The problem at this site was to cover a greasy patch on a helix while satisfying the charges of both signs around it, since burying a charge without a partner is costly. The target was a winged helix-turn-helix domain-containing protein from Alphaproteobacteria, and the binder a 66-residue minibinder. Every structure and outcome here came from prediction, with no binding measured.

Target sequence: MLRRQESDYSRRKRVGVTYRFGGWKLRTKTRELHSPRGEAVRLTKVEHALLVAFLDKPQIPLAREHLLQSTRIHEDIFDRSIDVQILRLRKKLELDASSPRMILTQRGRGYVFALPVERD

Starting binder: SPPIKYIVREMKRFLNYIATKILEIYYYLRRRLPGDSELVRILDRIFFKIMDIIFDILDALEDYLQ

Predicted complex (target, then binder):
């Protein structure tokens, strides 16, 4: 491996991790997100990378720079609107995106995933 | 594929820029208003309707670019 960061990415992709949080289920191999009611929710590559970054470090505030870097390998470098991508993700996960309960804003610092996360 | 895909990428960049500015304005206004006022409810409704339209267009452009 020429770079350690590419090795970590390839390892996650190869393993096919399943995350469970608040009744939701995410299968990373297929990018399939299922709601607590079992409804399938489609994620873009950027949305998926962003959600995985949160689920890997639940209940730990993540800076905008960290979130930006976690999505970089799937996206054009000019598409750097993390706050817009957070809103897109909230609209898919939160009951009310204007009053989020899962992805909380840490003013001036970034965002935090508020729920405990189980992984298989 | 080259000239059309270039135009589509530029449209995508422009819409993301516009969405970012609208979101910044929304957050600025939202912080200055009482949390349960009628004005906040109207602002939220208008904002999310606009963003839904923009996000639908962005999704379509992304599908084209694959």
């Amino acid at each position: 491996m020429l770079r350690r960061q590419e090795s970590d990415y390839s390892r996650r992709k190869r393993v096919g991790v399943t995350y469970r949080f608040g009744g939701w289920k995410l299968r990373t191999k297929t990018r399939e997100l299922h709601s607590p009611r079992g409804e399938a929710v489609r994620l873009t590559k950027v949305e998926h990378a962003l959600l995985v970054a949160f689920l890997d470090k639940p209940q730990i505030p993540l800076a905008r720079e960290h979130l930006l870097q976690s999505t970089r390998i799937h996206e054009d470098i000019f598409d750097r609107s993390i706050d817009v991508q957070i809103l897109r993700l909230r609209k898919k996960l939160e009951l009310d995106a204007s009053s989020p309960r899962m992805i909380l804003t840490q003013r001036g610092r970034g965002y935090v995933f508020a729920l405990p996360v189980e992984r298989d | 594929s080259p000239p059309i895909k270039y135009i589509v990428r530029e449209m995508k960049r422009f819409l993301n820029y516009i969405a970012t500015k609208i979101l910044e304005i929304y957050y600025y206004l939202r912080r200055r208003l009482p949390g349960d006022s009628e004005l906040v409810r109207i602002l939220d409704r208008i904002f999310f309707k606009i963003m839904d339209i923009i996000f639908d267009i962005l999704d379509a452009l992304e599908d084209y670019l694959q």

Initially, the binder's Ala19, Leu23, Phe47, Phe48, Met51 and Phe55 covered the area around target Val84 and Leu87, while its Asp52 and Asp59 paired with target Lys91 and Arg88, respectively. Each mutant was compared with the template, meaning the best design up to that point. Replacements always refer to the binder.

Arg13Leu+Tyr26Gln+Arg30Leu ranked lower. Arg13, in the first helix, had rested against target Phe78, whereas the other two positions had no steady contact. The mutant could not be placed reliably, leaving the cause unclear.

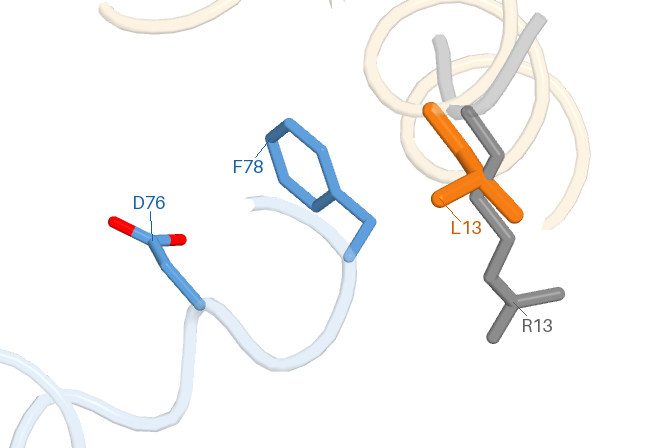
Arg13Leu near target Asp76 and Phe78, with the old side chain gray, the new one orange and target residues blue. Here and below, any dashes link polar atoms that lie close in one sampled model; the discussion ignores those that don't recur across predictions.

Asn16His+Leu23Phe+Phe55Val underperformed in silico, and its binding mode was uncertain. Leu23 had contacted target Asp83 and Val84, while Phe55, in the second helix, had spanned Val84, Leu87, Arg88 and Lys91. Valine probably could not fill that space, though the other replacements may have contributed.

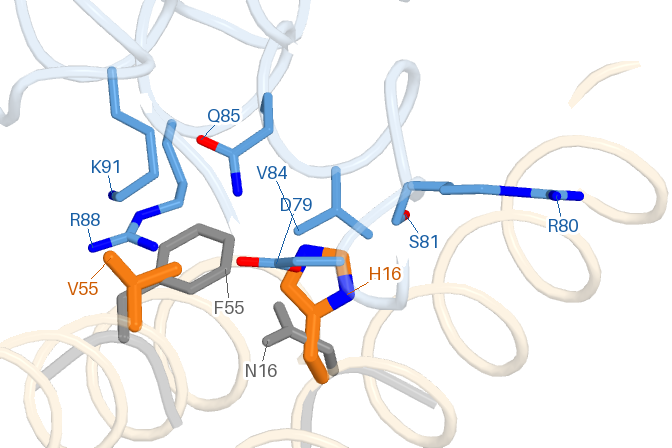
Phe55Val and Asn16His, laid onto the template's pose, near target Val84, Gln85, Arg88 and Lys91.

With Arg13Ile+Thr20Gln+Phe47Asp, the modelled interface deteriorated. Thr20 had only grazed target Ser81 and Val84, but Phe47 had covered Leu87. A carboxylate beside that leucine was a plausible liability, although no dependable pose emerged to check this.

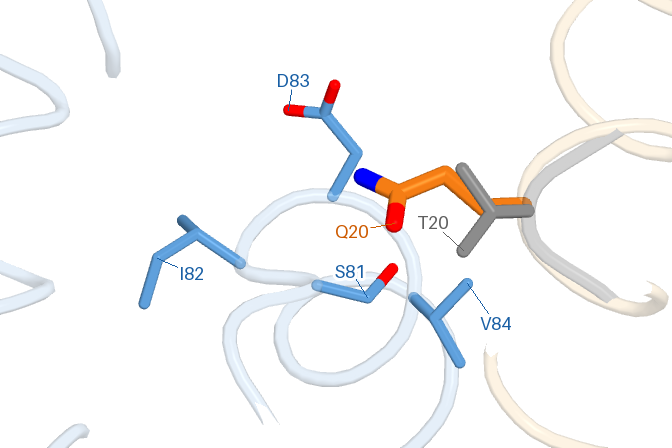
Thr20Gln, overlaid on the template's pose, beside target Ser81 and Val84.

Predicted affinity was lower for Arg30Tyr+Phe48Tyr+Met51Phe. Phe48 had touched target Leu87, Ala97 and Ser98, and Met51 had also met Leu87. Enlarging both may have crowded the area, but the mutant's placement was too doubtful to tell.

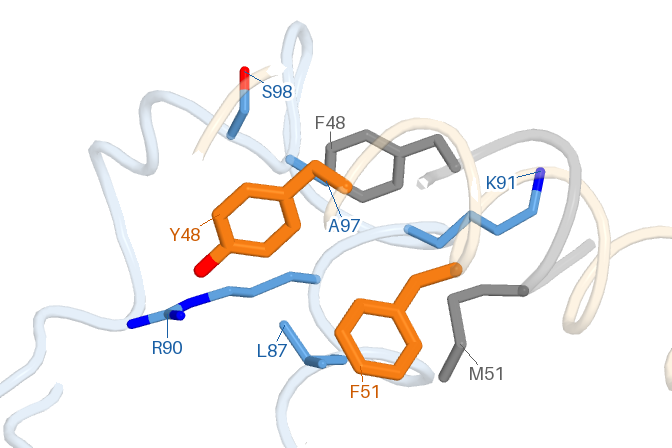
Phe48Tyr and Met51Phe near target Leu87, Ala97 and Ser98.

Arg13Tyr+Asp52Asn ranked higher and became the template. Tyr13 merely brushed target Glu75, in place of arginine's contact with Phe78. Asn52 still lay against target Lys91, whose salt bridge passed to binder Asp56, while target Leu87 gained binder Leu23 and lost Met51. Perhaps Asp56 was the better-placed acid, but neither replacement was tested alone.

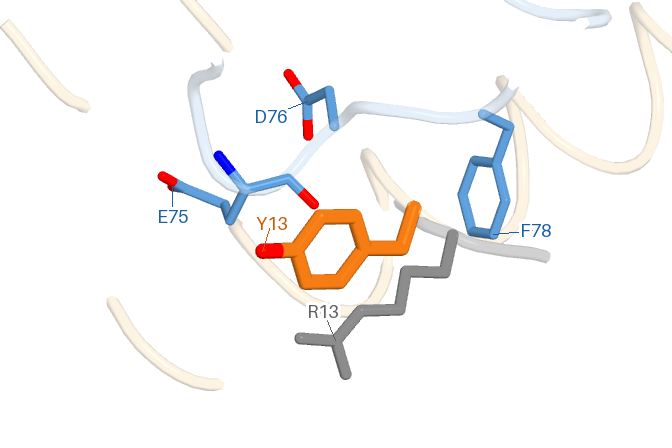
Arg13Tyr beside target Glu75, Asp76 and Phe78.

Arg9Leu+Glu24Pro+Phe55Val ranked far lower and yielded no trustworthy complex. Arg9 and Glu24 had made no steady target contact, but proline tends to disrupt a helix. Together with the loss of the central Phe55 ring, that gave two likely causes.

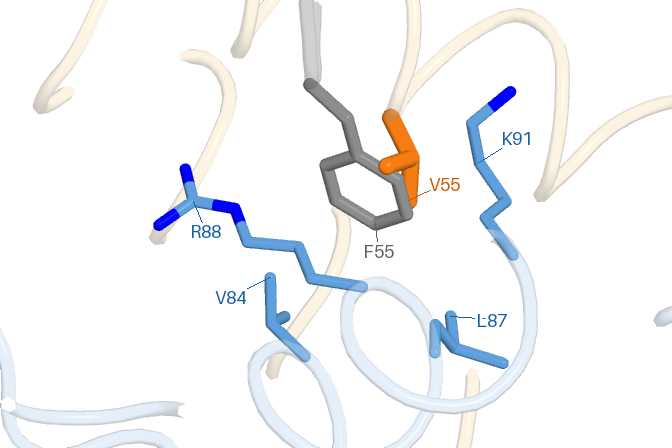
Phe55Val facing target Val84, Leu87, Arg88 and Lys91.

Phe48Tyr+Phe55Trp+Leu58Lys underperformed badly in silico, with no convincing docked arrangement. Tryptophan may have been too bulky for the space Phe55 filled. Leu58 had leaned on target Arg88, so lysine there also risked charge repulsion.

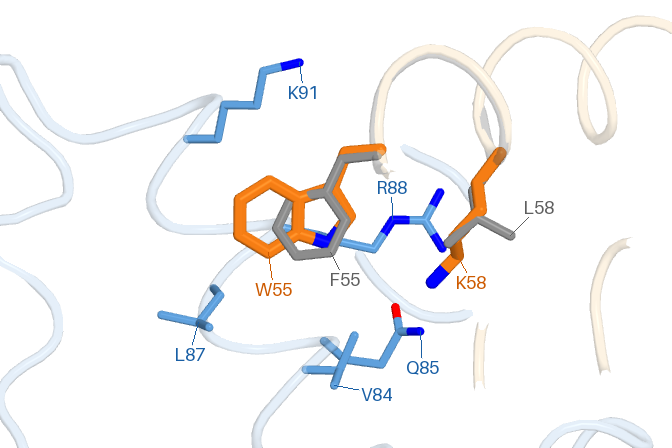
Phe55Trp and Leu58Lys, superimposed on the template's pose, near target Val84, Leu87, Arg88 and Lys91.

Phe48Tyr alone greatly improved the modelled interface and was carried forward. Both rings lay against Ser98 in a target loop, so the contacts did not explain the gain, though a hydroxyl might suit that polar edge. The earlier setbacks involving Tyr48 therefore probably came from the accompanying replacements.

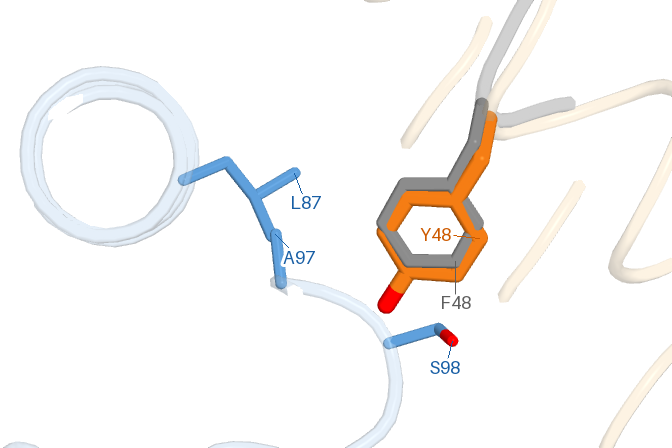
Phe48Tyr beside target Leu87, Ala97 and Ser98.

For Thr20Glu+Tyr27Met, predicted affinity fell. Glu20 kept threonine's contact with target Ser81, while Met27 lost tyrosine's light touch on Asp83 and Tyr111. Either that loss or the new acid near target Asp83 could have been responsible.

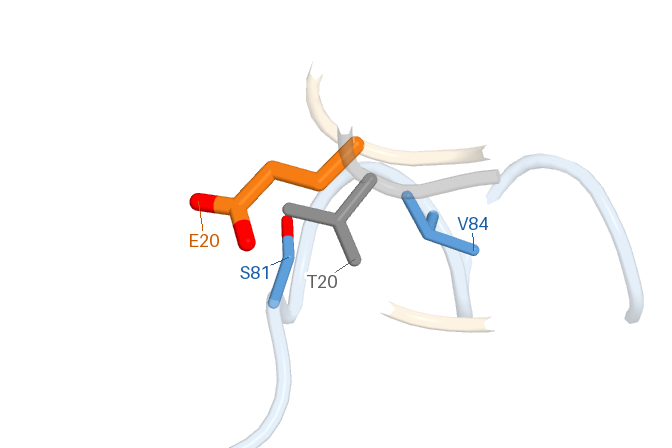
Thr20Glu near target Ser81 and Val84.

Asn16Tyr ranked below the template. Asparagine had sat against target Phe78, whereas tyrosine lay on Val84 and Gln85 and hydrogen-bonded to Gln85 and Arg88. Meanwhile, binder Asp59 lost a salt bridge to target Lys92. In this background, the new contacts apparently did not repay what was given up.

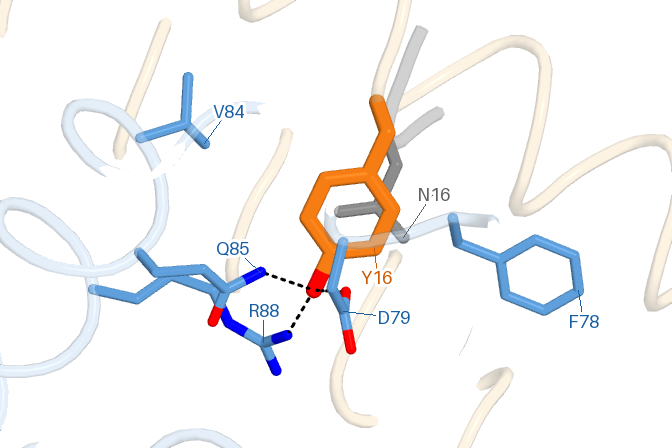
Asn16Tyr among target Phe78, Val84, Gln85 and Arg88.

Thr20Val+Arg32Lys+Glu62Asp outperformed the template in silico and replaced it. The shorter Asp62 kept the contact with target Thr44 and added a salt bridge to Arg88. Val20 only skimmed target Ser81 and Val84, and position 32 stayed clear of the target. The new charge pair was the likeliest benefit, though it was not isolated.

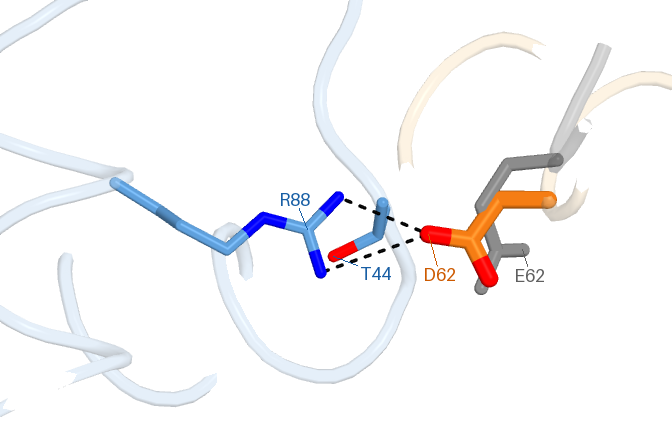
Glu62Asp with target Thr44 and Arg88.

The modelled interface deteriorated sharply with Tyr48Phe+Met51Leu. The ring at 48 traded target Ala97 for Leu87 while keeping Ser98, and binder Phe47 lost its hold on Leu87. Leu51, like methionine, hardly reached that leucine. The result fitted a preference for Tyr48, although Met51Leu could have shared the blame.

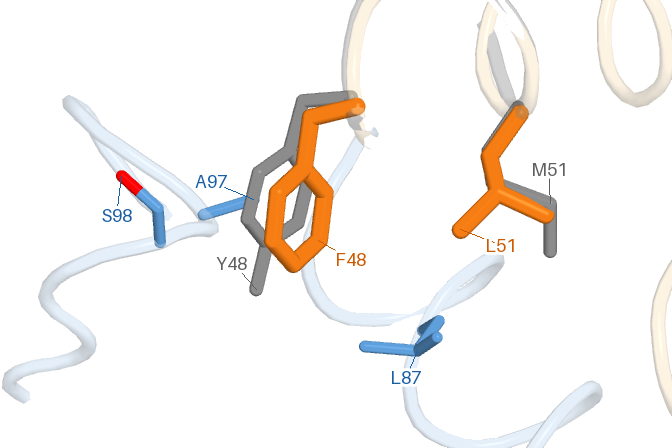
Tyr48Phe and Met51Leu near target Leu87, Ala97 and Ser98.

Asn52Gln+Leu58Glu+Gln66Glu had much lower predicted affinity. Gln52 stayed on target Lys91, and position 66 remained marginal. Glu58 formed a salt bridge to target Arg88 but gave up leucine's packing against Phe78. Binder Tyr48 and Met51 gained contact with target Leu87, yet Leu23 lost it, and the bridges from Asp56 to target Lys91 and Asp59 to target Lys92 disappeared. The new charge pair seemed a poor exchange.

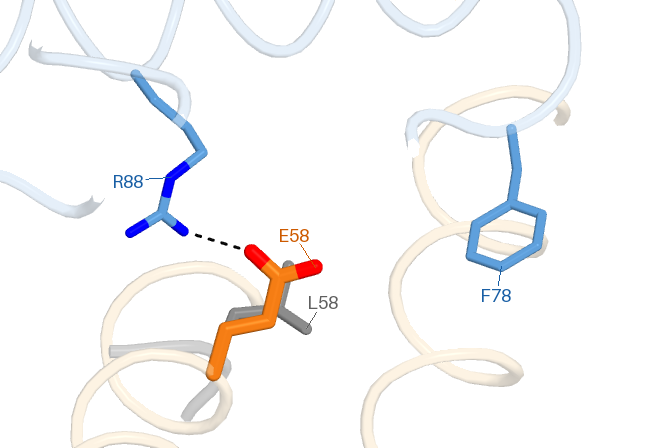
Leu58Glu near target Phe78 and Arg88.

Ile7Glu left the ranking essentially unchanged and was not kept. Neither side chain at this first-helix position made steady contact with the target. A hydrogen bond appeared between binder Gln66 and target Arg42, without evident benefit.

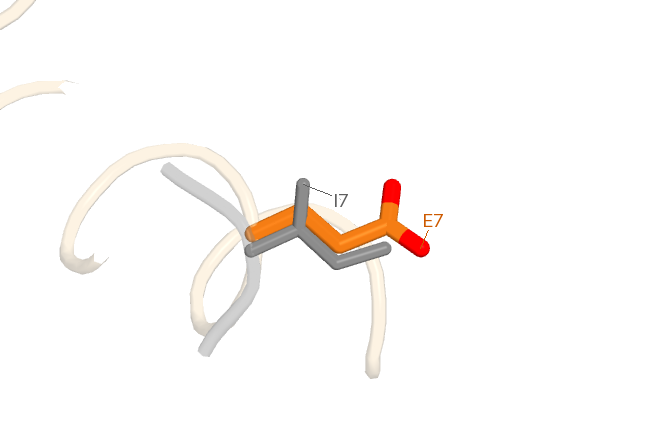
Ile7Glu, with no target residue close enough to be drawn.

Val20Met+Asn52Tyr+Asp56Gly fell far down the ranking. Met20 settled against target Ser81 and Tyr52 remained on Lys91, but Gly56 lost the salt bridge to that lysine. Binder Asp59 took up the pairing, so glycine's tendency to destabilize helices may also have mattered.

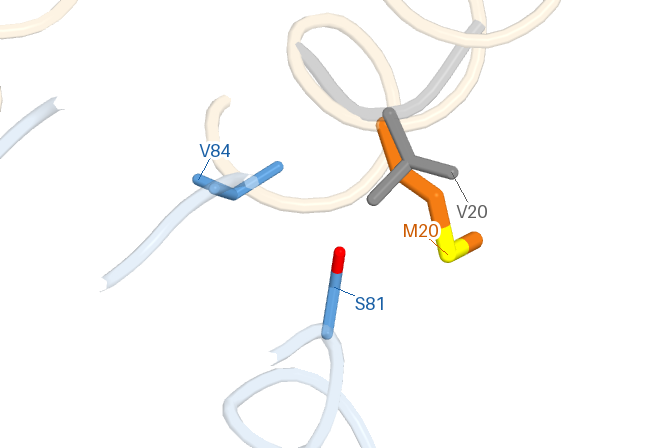
Val20Met beside target Ser81 and Val84.

Asn16Tyr+Tyr27Arg+Ala60Ile raised predicted affinity and became the template. Tyr16 again exchanged target Phe78, including a backbone hydrogen bond, for packing on Val84 and Gln85 and hydrogen bonds to Gln85 and Arg88. Arg27 turned a faint contact with target Asp83 into close packing and a salt bridge, while Ile60 made no steady contact. Since Asn16Tyr alone had ranked lower, Arg27 was a plausible source of the gain, but the template had also changed in between.

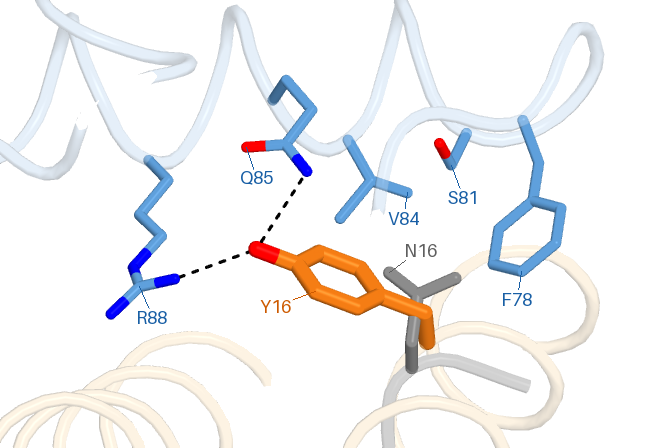
Asn16Tyr surrounded by target Phe78, Ser81, Val84, Gln85 and Arg88.

Lys12His+Asn52Lys+Asp62Asn strongly underperformed in silico, and its position on the target was unresolved. The replacements removed the charges that had paired Lys12 with target Asp76 and Asp62 with target Arg88, and put a lysine where Asn52 had met target Lys91. All three plausibly worsened the charge match.

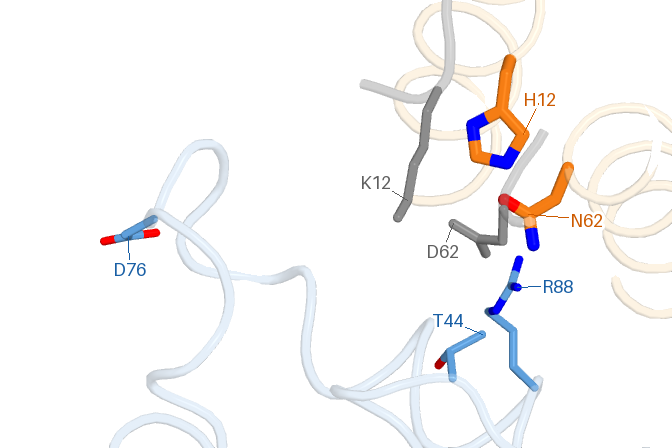
Asp62Asn and Lys12His near target Thr44, Asp76 and Arg88.

The best design overall carried Arg13Tyr+Asn16Tyr+Thr20Val+Tyr27Arg+Arg32Lys+Phe48Tyr+Asp52Asn+Ala60Ile+Glu62Asp. It ranked far above the starting binder, with a confidently predicted interface.

Final binder: SPPIKYIVREMKYFLYYIAVKILEIYRYLRRKLPGDSELVRILDRIFYKIMNIIFDILDILDDYLQ

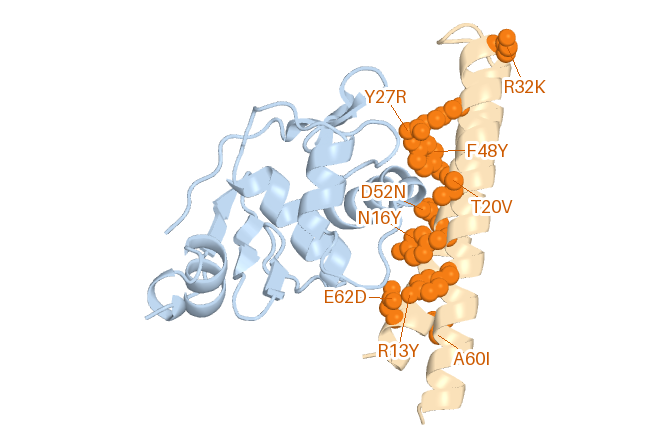
The whole final complex, with the target pale blue, the binder pale orange and side chains that differ from the start as orange spheres.

For this target, the predictions favored a nonpolar center over Val84 and Leu87, supplied by binder Ala19, Leu23, Phe47, Met51 and Phe55, with Leu58 against the target's Arg88 side chain. They favored tyrosine at binder position 48, beside target Ala97 and Ser98, the only gain traced to a single replacement. Binder Tyr13 covered target Asp76 and Phe78 in the final model, while Tyr16 was acceptable only in context.

Around that center, the favored design matched charges. Binder Asp56 met target Lys91 alongside a neutral Asn52, Asp59 and Asp62 met Arg88, and Asp63 met Arg42. On the other helix, binder Arg9, Lys12 and Arg27 paired with target Glu75, Asp76 and Asp83, respectively.

On the weaker evidence of combined replacements, the predictions disfavored shrinking or enlarging Phe55, placing charges at 47 or 58, putting lysine at 52, removing paired charges, and introducing proline or glycine within the helices.